Client: The target is fatty acid-binding protein homolog 8 from Caenorhabditis: MVSMKEFIGRWKLVHSENFEEYLKEIGVGLLIRKAASLTSPTLEIKLDGDTWHFNQYSTFKNNKLAFKIREKFVEIAPDERSYNTLVTFENGKFISHQDKIKENHHSSVFTTWLENGKLLQTYQSGSVICRREFVKE

The starting design is an 83-residue minibinder: SERLNEEQMQRIVAAQDALVRFGEKAFEAKVGELSPFEQKVARIFGAKFKEGIPRLRRFGESTERIADYAKVLTEDFIRKNYM

Structure prediction before any mutation:
């Protein structure tokens, strides 16, 4: 079983699959999809007390996310849309259920876990699944 | 099955460039100089780009980079579908 503390650190993106397709599925416009797909973000994971921080840095857009496990909150995501979000930690994985607030938006599930020293993520909306891989800096 | 040549493509690209640099009024002025078919194609991308331009500016992208994204996307689409 992976300890939650093993997630703490800075992680650089080294592989991405279906990211542009995921963005299209959730309704991100053509210009924004092109710009976002050309970036290589760094993910910073910190724990301060019982508050987790998943901070994403890139030349495109920085995004700071703070949450407590099993506490619902209103998230303003990098797409500038609002969501009702709940993050759990189950079987060694962070699972973020990002539920749409507006009818014409899309819900997503983000999963983050560790495997062979890499941090892995999936972003899923409907049948579209994006996979991203990060290595520790 | 209408087709576009390089010169028609560049006129459409100039309209998108005007949209990025000077906004909707400049875009409409450039589109008004185009043939009906060129106008149809230009408006496909005008609509796709309107929301993204101010968002990219808020994210700190330069006008030059946004214009380049718009140019490449427009050219690729026209070459694939109309040339």
């Amino acid at each position: 079983m992976v300890s939650m503390k093993e997630f703490i650190g800075r992680w650089k993106l080294v592989h991405s699959e279906n990211f542009e397709e995921y963005l299209k599925e959730i309704g991100v416009g053509l210009l924004i999809r092109k710009a976002a797909s050309l970036t290589s973000p760094t993910l910073e994971i910190k724990l301060d007390g019982d508050t987790w921080h998943f901070n994403q840095y890139s030349t495109f857009k920085n995004n700071k996310l703070a949450f407590k496990i099993r506490e619902k909150f209103v998230e303003i995501a990098p797409d500038e849309r609002s969501y009702n979000t709940l993050v759990t930690f189950e079987n060694g994985k962070f699972i973020s259920h990002q539920d749409k607030i507006k009818e014409n938006h899309h819900s997503s599930v983000f999963t983050t876990w560790l495997e062979n020293g890499k941090l892995l993520q999936t972003y899923q909306s409907g049948s579209v699944i994006c996979r991203r891989e990060f290595v520790k800096e | 099955s209408e087709r576009l040549n390089e010169e028609q493509m560049q006129r459409i690209v100039a309209a998108q460039d005007a949209l990025v640099r000077f906004g909707e009024k400049a875009f409409e002025a450039k589109v008004g100089e185009l043939s009906p078919f060129e106008q149809k194609v230009a408006r496909i991308f005008g609509a796709k780009f309107k929301e993204g331009i101010p968002r990219l500016r808020r994210f700190g992208e330069s006008t030059e980079r946004i214009a380049d994204y718009a140019k490449v996307l427009t050219e690729d689409f026209i070459r694939k579908n109309y040339m």

What does the site look like?

Consultant: A helical stretch of the target presents nonpolar Leu30, Leu31, Ile32, Ala35 and Leu38 around a charged Lys34. Nearby are its loop residues Thr59, Phe60 and Lys61, and Glu80 on a strand. The binder covers this surface with helices 3 and 4. Every structure and binding effect here is computed, not measured.

Client: The first round is L56E, in helix 3. What does the leucine touch, and what happens?

Consultant: Binder Leu56 rests against target Leu31, Ile32, Ala35 and Phe60. The change is predicted to weaken binding, so the start remains the baseline, the best design so far. No reliable pose emerges, plausibly because burying a charge among nonpolar side chains is costly.

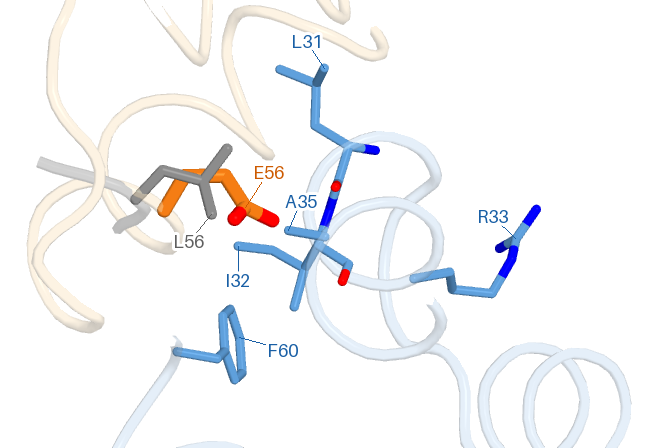
L56E, with the old side chain gray, the new one orange, and target residues including Leu31, Ile32, Ala35 and Phe60 blue. Each close-up shows one of several predicted models, with close polar atoms joined by dashes; the text follows the consensus of the predictions, so the two can differ.

Client: What about F49I/G52Y/I53Q, in the same helix?

Consultant: Binder Phe49 lies against target Leu31, which Gly52 and Ile53 only graze; the glycine also brushes target Ile32. The trio is predicted to diminish binding. Its placement is uncertain. Tyrosine may not fit where glycine sits, but no single change can be blamed.

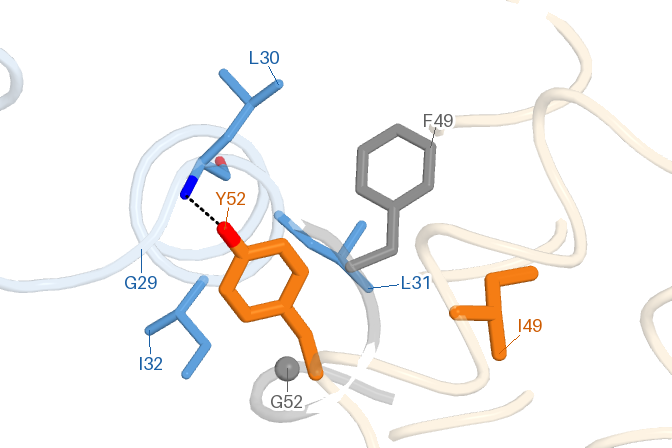
G52Y and F49I beside target Leu30, Leu31 and Ile32.

Client: And G52L/R55N/L56Y?

Consultant: Binder Gly52 skims the nonpolar patch, Leu56 sits in it, and Arg55 forms a salt bridge with target Glu80. This set is predicted to weaken binding. Without a dependable pose, crowding and the loss of a charge pair are only possible explanations.

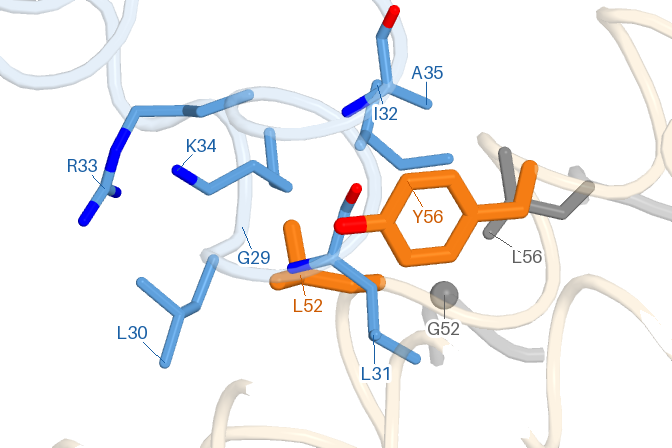
L56Y and G52L along the target stretch from Gly29 to Ala35.

Client: What does K48D do?

Consultant: Binder Lys48, in helix 3, hardly reaches target Leu30. Aspartate is predicted to boost binding greatly, and this becomes the baseline. Asp48 nestles against target Gly29 and Leu30 and hydrogen-bonds to the backbone of Leu30 and Leu31. A short carboxylate probably suits the exposed backbone NH groups at the start of the target helix. Elsewhere, binder Val72 meets target Leu38, and binder Asp76 gains a salt bridge with target Lys34.

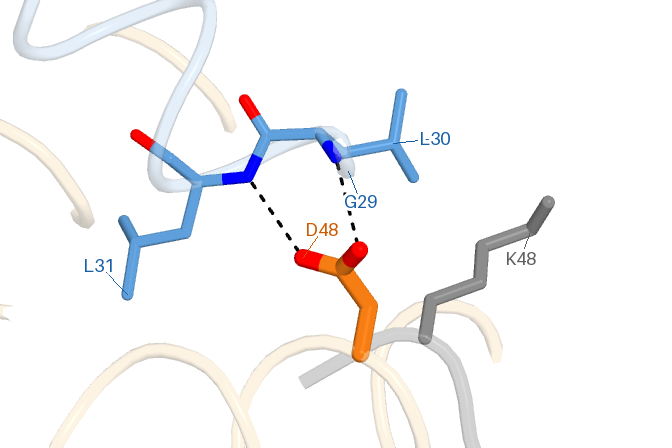
K48D next to target Gly29, Leu30 and Leu31.

Client: How does R58Y/E61M/L73W fare?

Consultant: Binder Arg58 pairs with target Glu80, and the binder's loop residue Glu61 touches target Phe60. Leu73, in helix 4, contacts target Leu30, Leu31 and Lys34. The combination is predicted to weaken binding severely. It cannot be placed reliably; a lost salt bridge and tryptophan's bulk could both contribute.

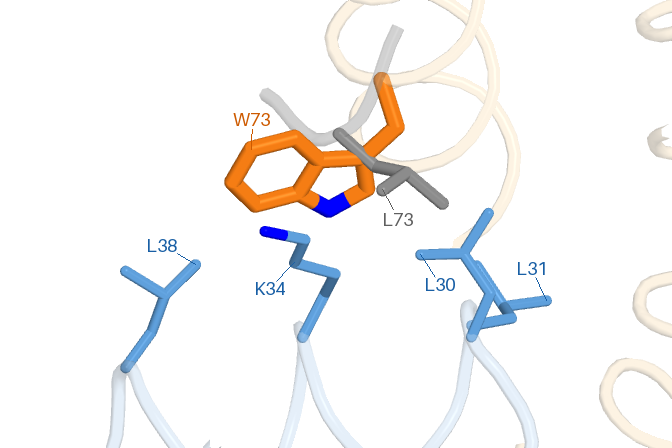
L73W with target Leu30, Leu31, Lys34 and Leu38.

Client: What happens with D48H/G52M/R65S?

Consultant: Binder Asp48 holds the target backbone, Gly52 grazes target Leu31 and Ile32, and Arg65 in helix 4 leans on target Thr59. This round is predicted to diminish binding sharply. No clear pose results. Losing the carboxylate is a reasonable suspect, though it is not isolated here.

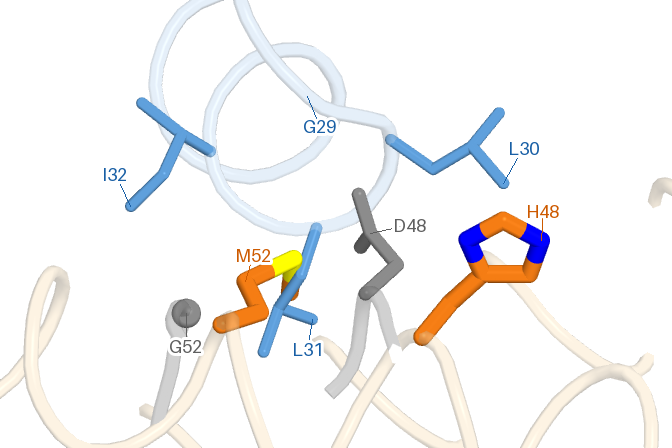
D48H and G52M near target Gly29 through Ile32.

Client: And F49E/L56I/E61D?

Consultant: Binder Phe49 and Leu56 share target Leu31, while binder Leu56 and Glu61 share target Phe60. Together the changes are predicted to weaken binding greatly. The contacts are unresolved, but a new charge beside the nonpolar patch may be part of the cost.

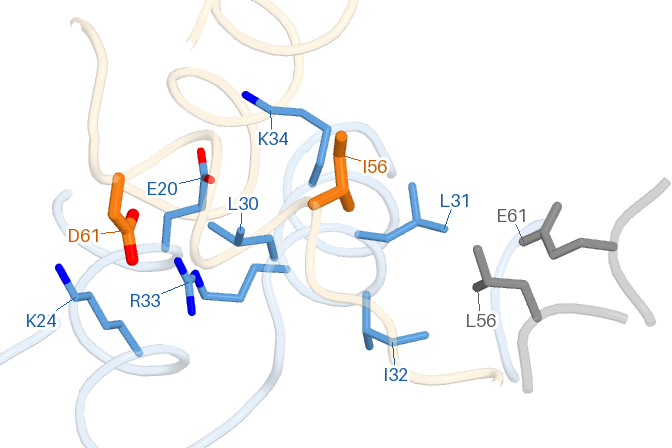
L56I and E61D with target residues including Leu30 through Lys34.

Client: What does the round with L73A show?

Consultant: Binder Leu73 touches target Leu30, Leu31 and Lys34. Alanine is predicted to strengthen binding and joins K48D in the baseline. Ala73 keeps target Leu30 and Lys34 but gives up Leu31, while binder Phe49 now also reaches target Leu30. A smaller side chain perhaps lets the helices settle together more comfortably.

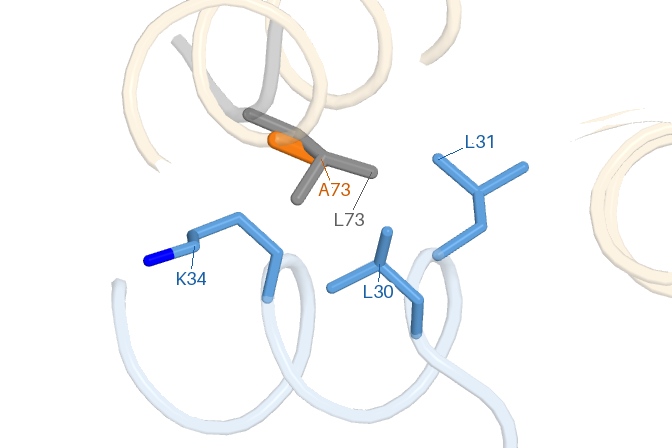
L73A facing target Leu30, Leu31 and Lys34.

Client: What about E61Y, in the binder's loop?

Consultant: In this baseline, Glu61 only brushes target Thr59 and Phe60. Tyrosine is predicted to diminish binding. Its ring lies against target Phe60, but binder Leu56 loses that same partner, so the exchange may cost more than it returns.

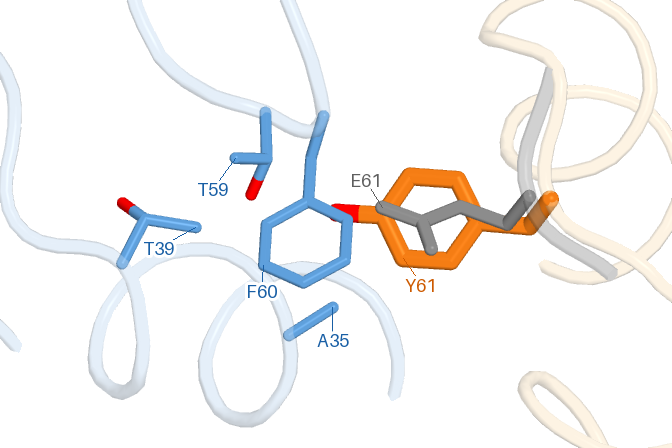
E61Y near target Ala35, Thr39, Thr59 and Phe60.

Client: And Y69T, in helix 4?

Consultant: Binder Tyr69 covers target Ala35 and Leu38. Threonine is predicted to leave binding about the same, so the baseline stays. Thr69 keeps target Ala35 and trades Leu38 for Leu31 and Lys34, apparently an even swap.

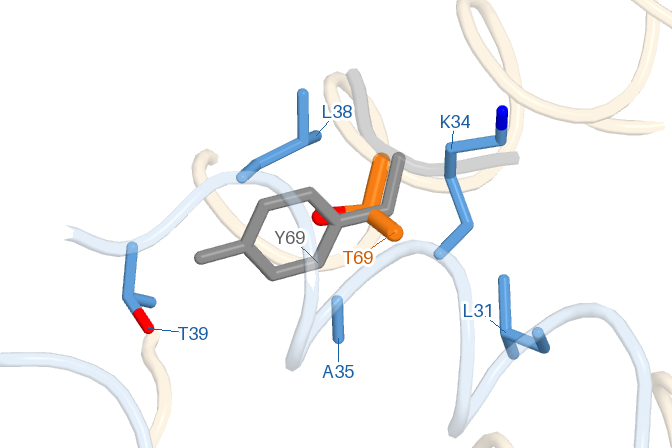
Y69T among target Leu31, Lys34, Ala35 and Leu38.

Client: What comes of F59Y?

Consultant: Binder Phe59, in helix 3, sits against target Phe60, Lys61 and Glu80. Predicted binding is essentially unchanged, and phenylalanine stays. Tyr59 retains the first two partners and hydrogen-bonds to target Glu80, while binder Arg55 picks up target Ile32. The new bond may merely repay the cost of displacing water.

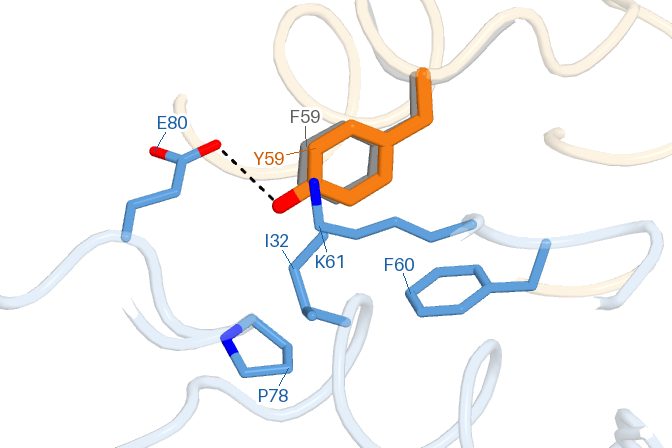
F59Y beside target Phe60, Lys61 and Glu80.

Client: How about A73E?

Consultant: Binder Ala73 contacts target Leu30 and Lys34. Glutamate is predicted to weaken binding drastically. The pose shifts: Glu73 still touches target Leu30 and forms a salt bridge with target Arg33, but approaches the target's negative Glu20. Binder Asp48 and Glu51 gain contacts, yet Arg55 loses its bridge to target Glu80, and binder Leu56 leaves target Ile32 and Phe60. Repulsion and displacement likely outweigh the gains.

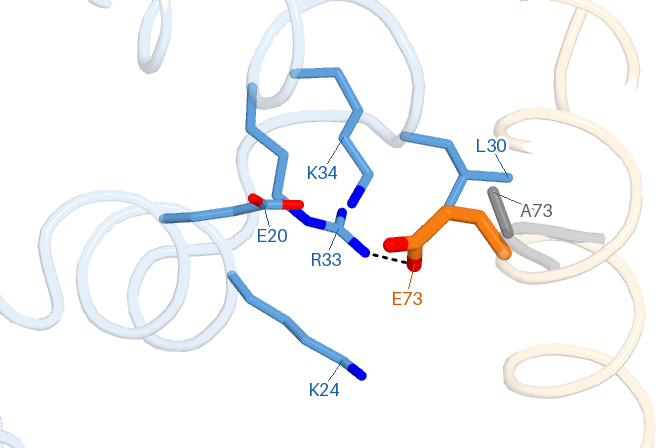
A73E with target Glu20, Leu30, Arg33 and Lys34.

Client: What is expected of F49I/R58K/Y69I?

Consultant: Binder Phe49 touches target Leu30 and Leu31, Arg58 pairs with target Glu80, and Tyr69 covers target Ala35 and Leu38. The set is predicted to diminish binding. Lys58 preserves the bridge and Ile69 finds the same partners as threonine does, but Ile49 scarcely reaches target Leu31. That thinner packing is the likeliest cause, though it is not tested alone.

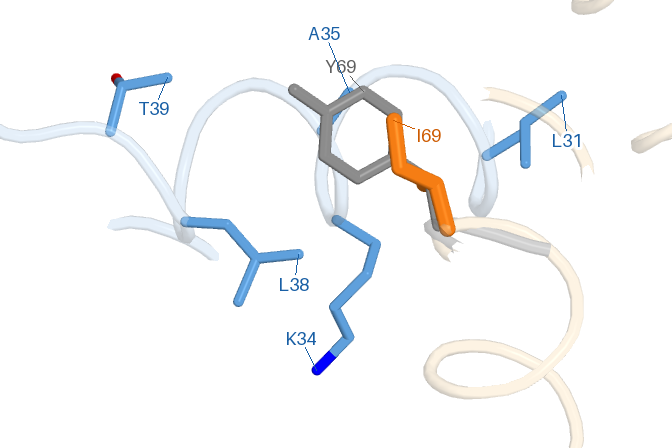
Y69I against target Leu31, Lys34, Ala35 and Leu38.

Client: And Y69F/A70I/D76F, all in helix 4?

Consultant: Binder Tyr69 rests on target Ala35 and Leu38, Ala70 grazes target Leu31, and Asp76 pairs with target Lys34. This round is predicted to weaken binding greatly. No trustworthy pose is available; removing the charge pair and adding bulk at position 70 might each matter.

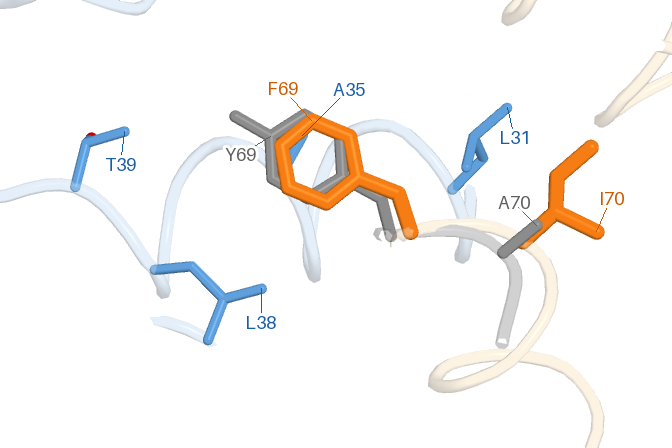
Y69F and A70I near target Leu31, Ala35 and Leu38.

Client: What does F59D do?

Consultant: The binder's ring contacts target Phe60, Lys61 and Glu80. Aspartate is predicted to diminish binding steeply. Asp59 makes only glancing contact with target Phe60 and Lys61. Since tyrosine is tolerated, the site probably needs a broad ring, and an acid near target Glu80 may add to the penalty.

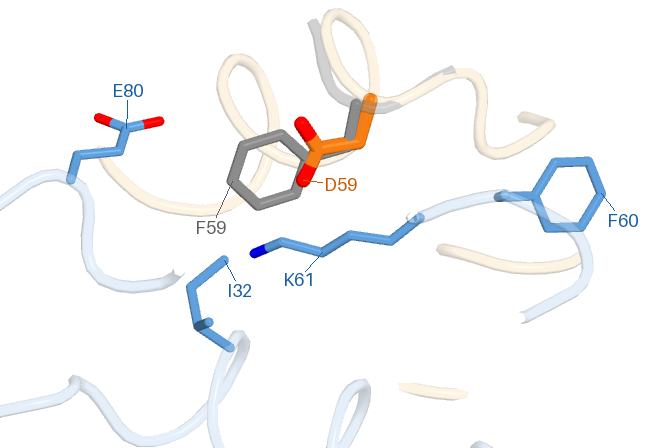
F59D with target Ile32, Phe60, Lys61 and Glu80.

Client: How does E61Y/D68Y/Y69T turn out?

Consultant: Binder Glu61 brushes target Thr59 and Phe60, Asp68 in helix 4 has no lasting target contact, and Tyr69 covers target Ala35 and Leu38. The combination is predicted to strengthen binding, and all three changes enter the baseline. Tyr61 reaches target Ala35 and Phe60, while Thr69 meets target Leu31, Lys34 and Ala35. Binder Arg55 gains target Ile32, and binder Arg65 touches target Thr59 and hydrogen-bonds to its backbone.

Alone, E61Y is unfavorable and Y69T neutral, so the smaller threonine may make room for the loop's tyrosine. Tyr68 has no steady partner on the target, but a contribution from it cannot be excluded.

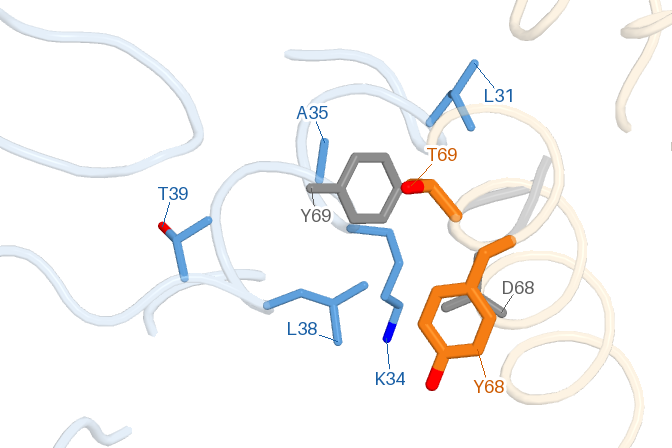
Y69T and D68Y with target Leu31, Lys34, Ala35 and Leu38.

Client: What about F49L/R55Y/D76Q?

Consultant: Binder Phe49 contacts target Leu30 and Leu31, Arg55 touches target Ile32 and bridges to Glu80, and binder Asp76 pairs with target Lys34. These changes are predicted to weaken binding. Leu49 keeps only target Leu31. Tyr55 lies against target Ile32 and Glu80 and hydrogen-bonds to the backbone of target Asp79, while Gln76 hydrogen-bonds to target Lys34. Binder Ala73 gains target Leu30, but Phe59 loses target Glu80. Reduced packing and the missing salt bridges may share responsibility.

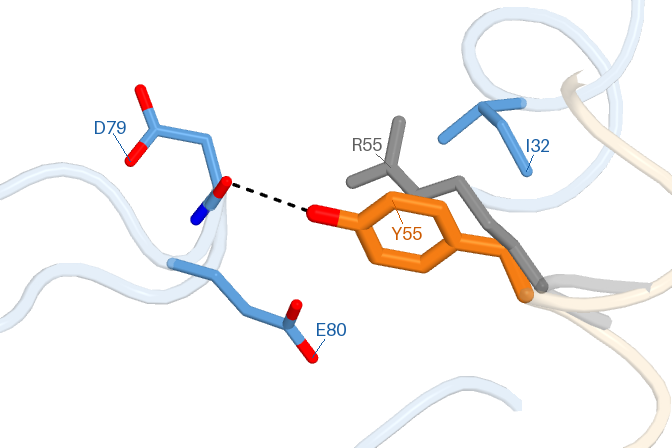
R55Y beside target Ile32, Asp79 and Glu80.

Client: And L56T?

Consultant: Binder Leu56 now sits against target Leu31, Ile32 and Ala35. Threonine is predicted to diminish binding. It only skims target Ile32 and Ala35, and seems too short and polar to fill the space. Binder Ala73 gains target Leu30, while Asp76 loses its packing against target Lys34.

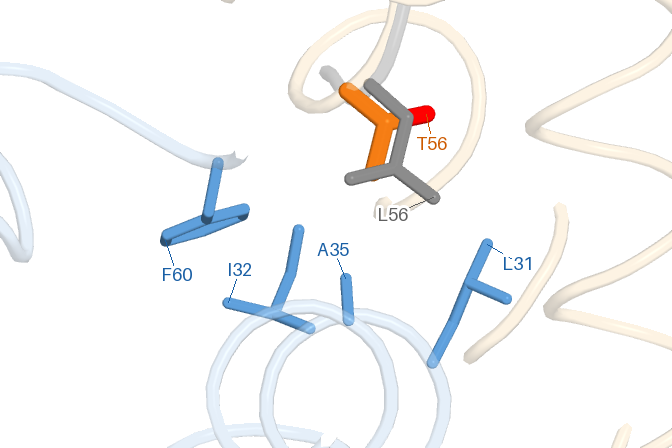
L56T facing target Leu31, Ile32, Ala35 and Phe60.

Client: What happens with I53M/R55L/D76E?

Consultant: Binder Ile53 grazes target Leu31, while binder Arg55 and Asp76 bridge to target Glu80 and Lys34, respectively. Binding is predicted to hold roughly level, and the baseline stands. Met53 remains peripheral, Leu55 lies against target Ile32 and Glu80, and Glu76 keeps its bridge but nears target Glu20. Binder Ala73 gains target Leu30 as Phe59 loses target Glu80. The contacts do not clearly explain why the lost bridge is tolerated.

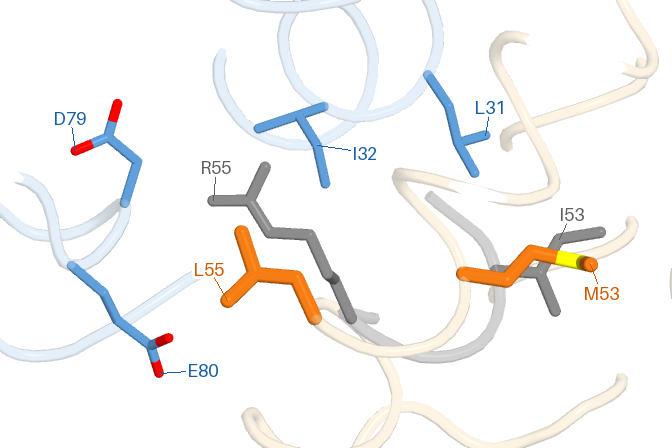
R55L and I53M near target Leu31, Ile32, Asp79 and Glu80.

Client: Which design is best overall?

Consultant: The one carrying K48D/E61Y/D68Y/Y69T/L73A, which is predicted to bind far more strongly than the start: SERLNEEQMQRIVAAQDALVRFGEKAFEAKVGELSPFEQKVARIFGADFKEGIPRLRRFGYSTERIAYTAKVATEDFIRKNYM

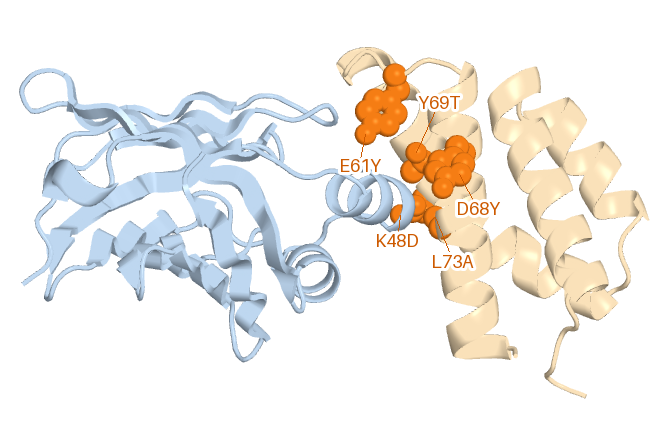
The whole final complex, with the target pale blue, the binder pale orange, and side chains that differ from the start as orange spheres.

Client: So what does this target want from a binder?

Consultant: The predictions favor a nonpolar center with polar anchors around it. On the binder, that means phenylalanine at 49 over target Leu30 and Leu31, leucine at 56 among target Leu31, Ile32 and Ala35, and an aromatic ring at 59 against target Phe60 and Lys61. Aspartate at 48, bonded to the target backbone, gives the largest predicted gain from a single change.

Along helix 4 they favor a small alanine at 73, and threonine at 69 when it comes with tyrosines at 61 and 68. At the edges, binder Arg55 and Arg58 pair with target Glu80, Asp76 with target Lys34, and Arg65 bonds to target Thr59, although leucine at 55 is tolerated in one combination.

They argue against acids at binder positions 56, 59 and 73, and against shortening Leu56. Replacing Phe49 or enlarging Gly52 also looks unfavorable, though only in grouped changes. A new contact is best judged by what it displaces, since even an added salt bridge can accompany much weaker predicted binding.